The binder covers a strand surface of a Barwin domain-containing protein from Cryptococcaceae, along with nearby loops and part of a helix.

Target: MFTKAIFATLAALSVVSAAPSFEKRDDSQGTATYYTASGVGACGSTISDSDYIVAMNAAQYDSSVCNKQIWTWNAATQRLAFATVVDLCPSCSSGDLDLSTSLFSYLSDGNLDQGVFDVKWGFA

Starting antibody Fv: VH: QVQLVQSGAEVKKPGSSVKVSCKASGYTFTDYGISWVRQAPGQGLEYLGIIPSHNGLANYNEKFKGRVTITADKSTSTAYMELSSLRSEDTAVYYCARVTYDPEEDDFEMDVWGQGTMVTVSS VL: DVVMTQSPLSLPVTLGQPASISCRSSQSLVDSDGDTYLYWFQQRPGQSPRRLIYKVSNRVSGVPDRFSGSGSGTDFTLKISRVEAEDVGVYYCMQDLYKPPTFGQGTKLEIK

The two are predicted to dock like this:
């Protein structure tokens, strides 16, 4: 009885906090833009435009996604990169990402002048 | 040609640790992920975790969280998996696999696998 | 974790005859995008696993057309229309809708 109660309490806390069916893959698509990433991002760390980082749209952002890795993919160039969520884009629509200049440049094959591309992405 | 070459077989005692390497060649290491999967005798395949190779944080199967550490060294194009507090049930072949996006599937795939590393845990 | 259950676990088959392997998942593998995230792998003796089928019924490039996949929701089937000697090995279903990806126990196909 007492041993089962202890294990049940610990298991319940672990199960509630780690419920595996809530980590469903939930791939997204939208428009990628870029910004000069600098200063302190919404996730609280100093960020650099030379790193592969993103500002996430407000509909999908909360503090739990901070510092998580995402994959990003540009169908037009067929380039794939992994990036870190470090910031919030309040003006971005659901599915959209605002990329560091270095990440946008890689995914667009150097074509910053296009300004936007269609991005697919998801948590790694 | 894309290739993943793993370190050699290991025999370990219970309570110790093992670190398996997975050296990639023939592609840009930082553009992909490396996942780890094991296969115990008489059991099926079991996912351990993944690391995006370009300075990413590893993601783990919660079953192994706290015992497994997955890392990547960009300068040598090598991923590592370390499993601590070994038990006899950790005896398995450990595989690394490259993870890529397949635009036809609109999905990720483990497209290239290492040859496997047998880890035997016995007293 | 999503539990993947295969049957049979051992499948002796006569060359040239069909083979059928069942896989059942503990949860629906259909996502809101309409796709079903069920995969089949083959592991020949002494080799690493390789993908055969993605998203229920689509053959990976280079997989012979004698392999076909079907099913929906929680119930899936891999069929080999005419078994050849090179088909000996262990076959696994896998789901990749829920983290972590999980595999069935495997079905060992042997020529009798």

Heavy- and light-chain residues carry the prefixes H: and L:, target residues have none, and numbering is sequential along each chain. The structures and the effect of every mutation are computed, not measured. Each mutant is made from, and compared with, the best design so far, called the reference.

## Mutant 1

Q: Is the target predicted to be bound less tightly after L:Y98K?

A: Yes, less tightly. The tyrosine rests against K24, whereas the lysine forms a salt bridge with E23. The binder shifts, losing backbone hydrogen bonds from L:L97 to R25 and L:K99 to E23, plus the L:D31 salt bridge to K24. These losses probably outweigh the new contacts. The starting design remains the reference.

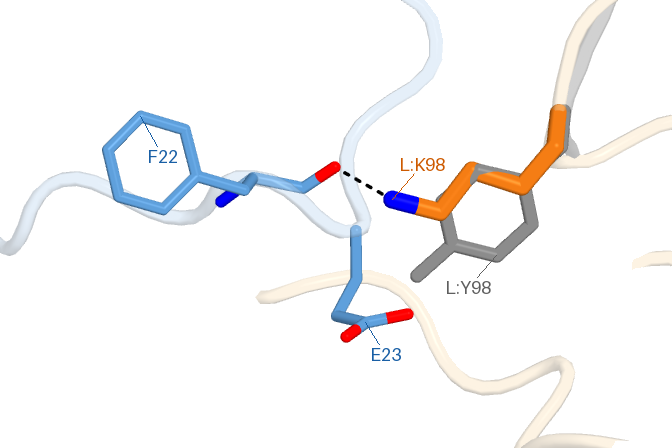
L:Y98K beside F22 and E23, with the old side chain gray, the new one orange and target residues blue. In every panel, a dashed line is a polar contact in that particular model; some don't hold up in repeat predictions, and the text doesn't count them.

## Mutant 2

Q: Is H:F108S expected to be worse at binding than the reference?

A: Yes, far worse. The phenylalanine in CDR-H3 lies against W71 and L80, a hydrophobic patch that small, polar serine presumably cannot cover. The mutant cannot be placed reliably on the target, so its contacts are unknown.

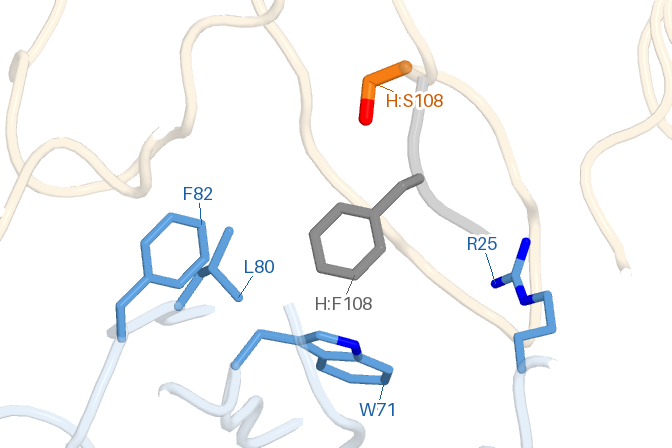
H:F108S laid onto the earlier pose, with R25, W71, L80 and F82.

## Mutant 3

Q: Would H:P52D tighten or loosen the modelled grip?

A: Tighten it greatly. The proline in CDR-H2 touches Q69 and F82. Aspartate still touches F82 and also hydrogen-bonds to its backbone, which proline's side chain cannot do. Nearby, H:H54 gains a hydrogen bond to Y52 and contact with Y106, and H:N55 meets Y52, although H:D31 loses its hydrogen bond to Y106. The loop seems better seated, and this mutant becomes the reference.

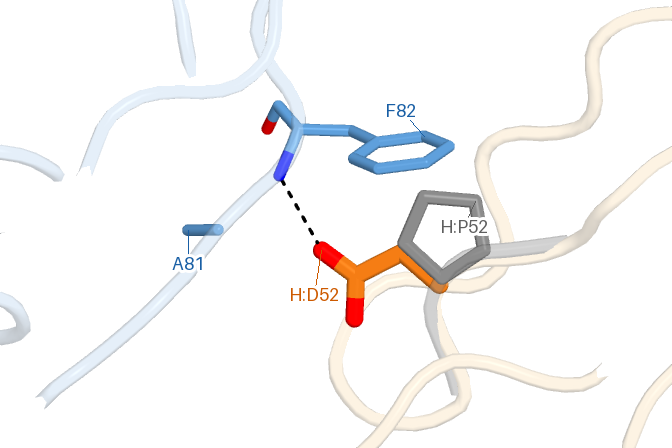
H:P52D beside A81 and F82, with the old binder laid onto the new pose.

## Mutant 4

Q: After H:G33F and L:L97Y, is the antibody predicted to bind more or less avidly?

A: More avidly, it seems. Glycine makes no steady contact, whereas phenylalanine reaches the hydrophobic stretch of L80, A81 and F82. L:Y97 keeps leucine's K24 contact and backbone hydrogen bond to R25, and also leans on R25. The L:D31 salt bridge and a hydrogen bond from the L:D96 backbone are lost. Added packing plausibly explains the gain, though this comparison cannot separate the mutations. Both are carried forward.

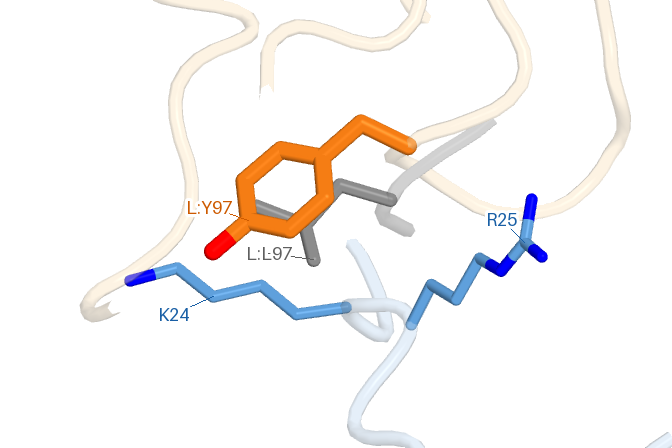
L:L97Y beside K24 and R25.

## Mutant 5

Q: Which direction does the computed affinity move with L:Q27K?

A: Nowhere; it stays about level. Glutamine's contact with F22 gives way to a salt bridge with E23. Water competes for charged groups, which may explain the even trade. The reference stands.

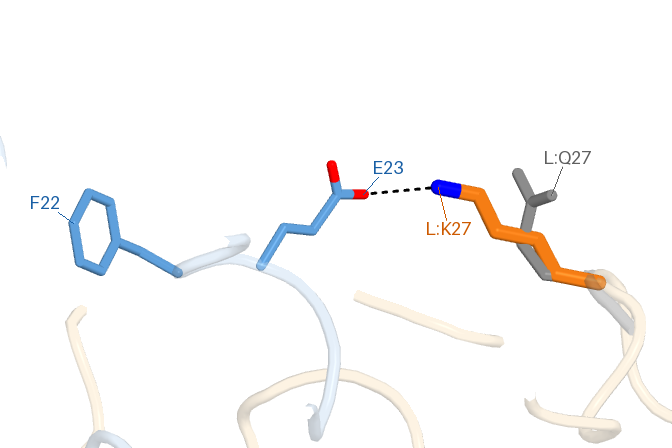
L:Q27K beside F22 and E23.

## Mutant 6

Q: Is H:F33L with L:Y97L predicted to bind better or worse than the reference?

A: Neither; about the same, and the pair is not kept. H:L33 holds L80 and F82 but misses A81. Restoring L:L97 gives up packing against R25, while the light-chain bonds lost in mutant 4 return. Since this design differs from mutant 3 only at H:33, a hydrophobic side chain there probably accounts for the earlier gain.

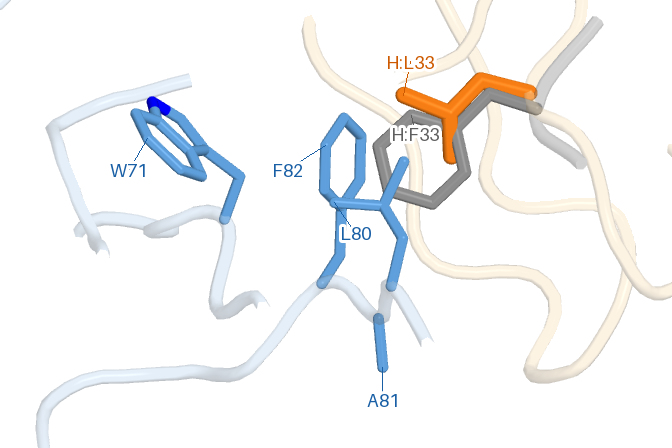
H:F33L beside W71, L80, A81 and F82.

## Mutant 7

Q: Will the target be bound less tightly after L:Y37R and L:D96Y?

A: No, about equally tightly, by prediction. Tyrosine packing against R25 moves from L:37 to L:96, where it replaces a salt bridge. The new arginine pairs with D27 but sits near the like-charged R25. Gains and costs may cancel, and neither mutation is kept.

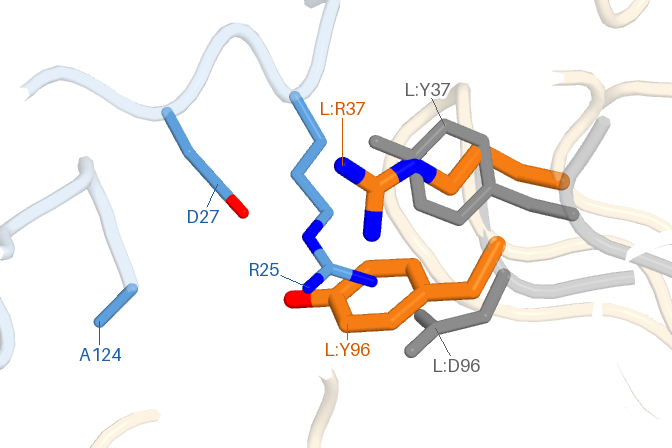
L:Y37R and L:D96Y beside R25, D27 and A124.

## Mutant 8

Q: Is H:D52N with L:K99L computed to be worse at binding than the reference?

A: Yes, much worse. Asparagine still touches F82 but lacks aspartate's hydrogen bond to its backbone. Leucine keeps lysine's contacts with E23 but loses the hydrogen bonds to the backbone of F123 and A124, and the binder shifts. Either loss, or both, could be responsible.

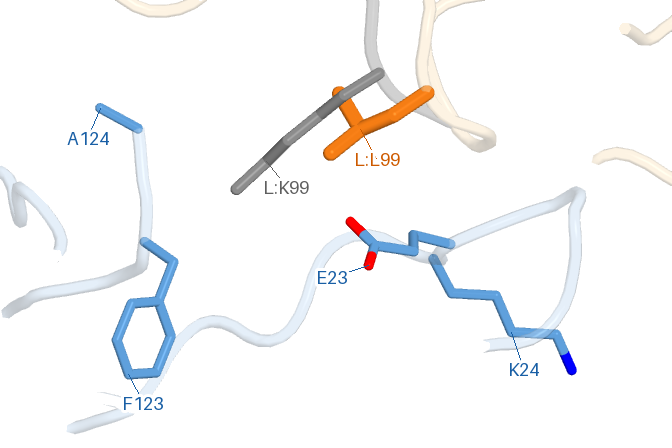
L:K99L beside E23, K24, F123 and A124.

## Mutant 9

Q: Would H:D31I with L:Y98F tighten or loosen the predicted grip?

A: Neither, likely, so the reference stays. Isoleucine gives up a salt bridge with R79 and only grazes R79 and Y106. Phenylalanine sits against F22 and K24 as tyrosine does, suggesting that the ring matters more than its hydroxyl.

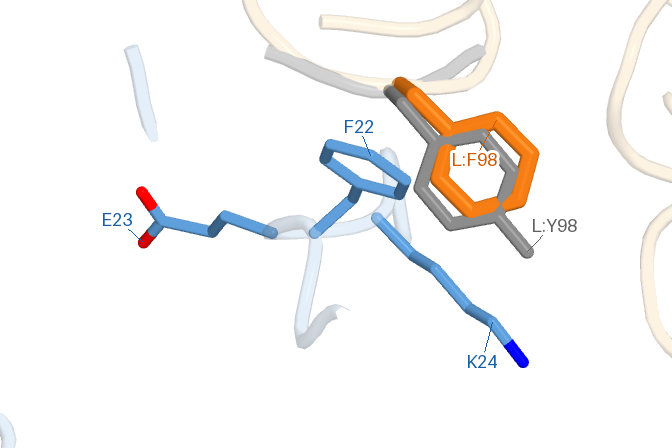
L:Y98F beside F22, E23 and K24.

## Mutant 10

Q: After H:D52L, is the antibody expected to bind more or less avidly?

A: Far less avidly, it seems. Leucine resembles aspartate in size, but its side chain cannot hydrogen-bond, and it touches A81 instead of F82. The binder moves, H:N55 loses its own bond to the F82 backbone, and H:L57 leaves A83. This lone mutation suggests that H:52 is a polar anchor for its loop.

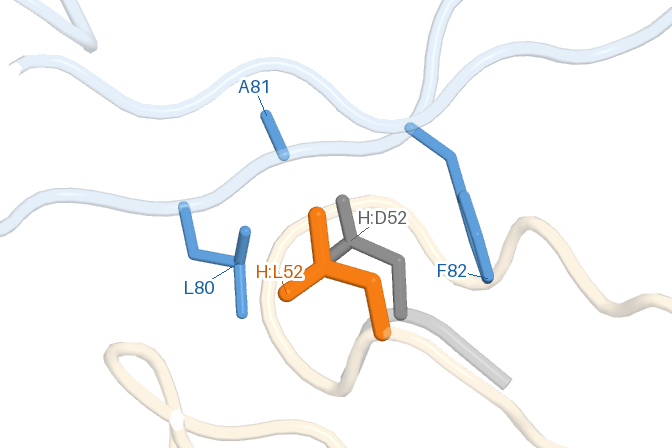
H:D52L beside L80, A81 and F82.

## Mutant 11

Q: Which direction does the predicted affinity move with H:D52L and H:Y101F?

A: Sharply downward. Leucine touches F82 here, but again without the hydrogen bond. H:101 keeps W71 and trades W73 and K120 for L80. In the shifted pose, CDR-H3 gains hydrogen bonds to K120 and W73, while H:F33 leaves L80 and A81. H:D52L alone causes a large drop, so the effect of H:Y101F is unclear.

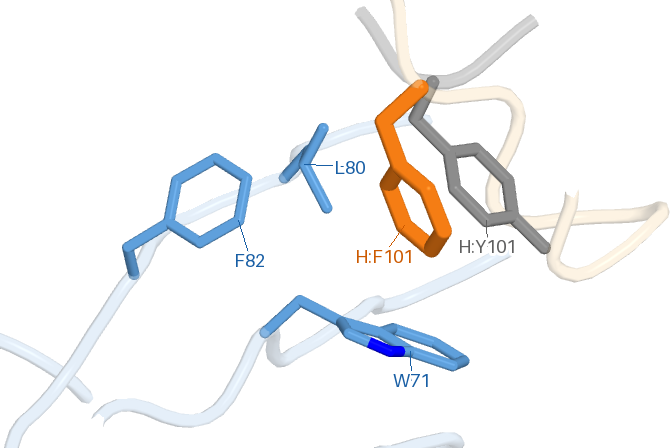
H:Y101F beside W71, L80 and F82, with the old binder laid onto the new pose.

## Mutant 12

Q: Would L:V60D with L:Y97L bind better or worse than the reference?

A: Neither; the prediction is about the same, and the pair is not adopted. At L:60, neither valine nor aspartate steadily touches the target. L:L97 loses the packing against R25 but keeps the backbone hydrogen bond. The pose shifts, and salt bridges from L:D31 to K24 and L:K99 to E23 may offset lost contacts with Q78 and F123.

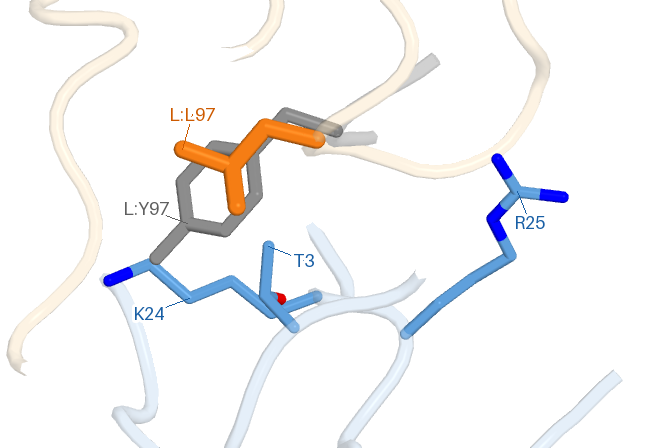
L:Y97L with T3, K24 and R25.

## Mutant 13

Q: Is the target expected to be bound less tightly after H:T100M and L:Y97S?

A: No, about as tightly, despite a shifted pose. Threonine only brushes L80, and methionine makes no steady contact. Serine loses tyrosine's packing against K24 and R25 but retains the backbone hydrogen bond to R25, so L:97 may act mainly through its backbone. The reference is unchanged.

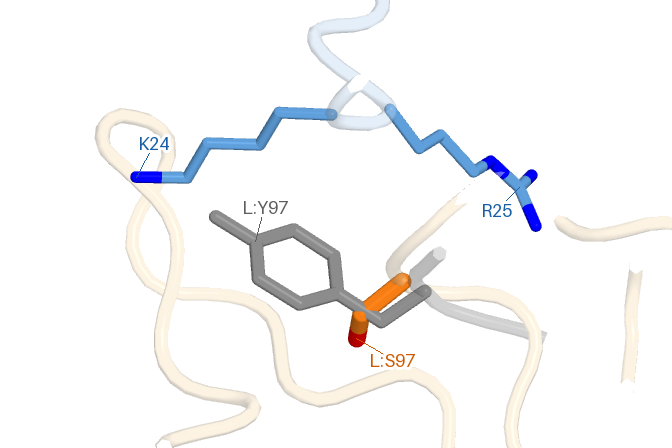
L:Y97S beside K24 and R25.

## Mutant 14

Q: Is L:D96N predicted to be worse at binding than the reference?

A: No, it is roughly equivalent, and it is not kept. Neutral asparagine loses the salt bridge and scarcely reaches R25. A new salt bridge between L:K99 and E23 may compensate, and R25 still has H:D107 as a partner.

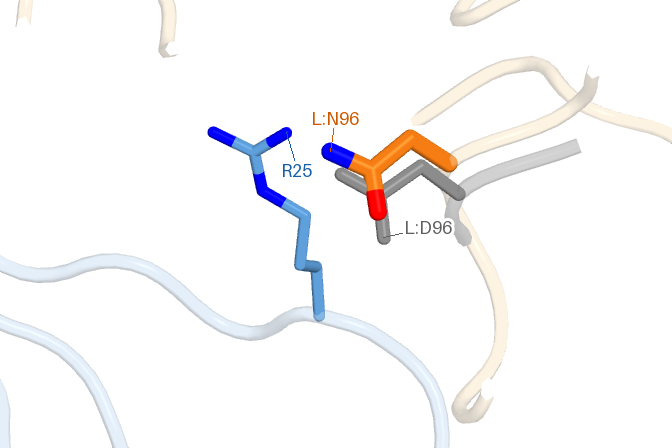
L:D96N beside R25.

## What the predictions favor

The best design is mutant 4, which carries H:G33F, H:P52D and L:L97Y and is predicted to bind far better than the start.

Its sequence: VH: QVQLVQSGAEVKKPGSSVKVSCKASGYTFTDYFISWVRQAPGQGLEYLGIIDSHNGLANYNEKFKGRVTITADKSTSTAYMELSSLRSEDTAVYYCARVTYDPEEDDFEMDVWGQGTMVTVSS VL: DVVMTQSPLSLPVTLGQPASISCRSSQSLVDSDGDTYLYWFQQRPGQSPRRLIYKVSNRVSGVPDRFSGSGSGTDFTLKISRVEAEDVGVYYCMQDYYKPPTFGQGTKLEIK

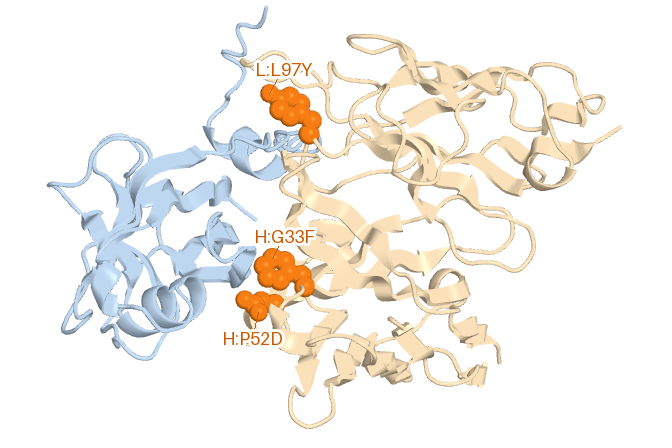
The final complex, with the target pale blue, the binder pale orange and side chains that differ from the start as orange spheres.

The predictions favor hydrophobic cover over W71, L80 and F82, with phenylalanine at H:108 and phenylalanine or leucine at H:33. Beside that patch, they favor aspartate at H:52, hydrogen-bonded to the F82 backbone.

Along the loop from F22 to R25, they favor an aromatic ring at L:98 flanked by backbone hydrogen bonds from L:97 and L:99. Tyrosine, leucine and serine all appear acceptable at L:97. Lysine is the cautious choice at L:99, since its replacement is never tested alone. The salt bridges at H:31 and L:96 look dispensable, and adding one at L:27 brings no clear gain.

The changes to avoid are serine at H:108, glycine at H:33, lysine at L:98 and any substitution at H:52 that gives up the hydrogen bond to the target's backbone.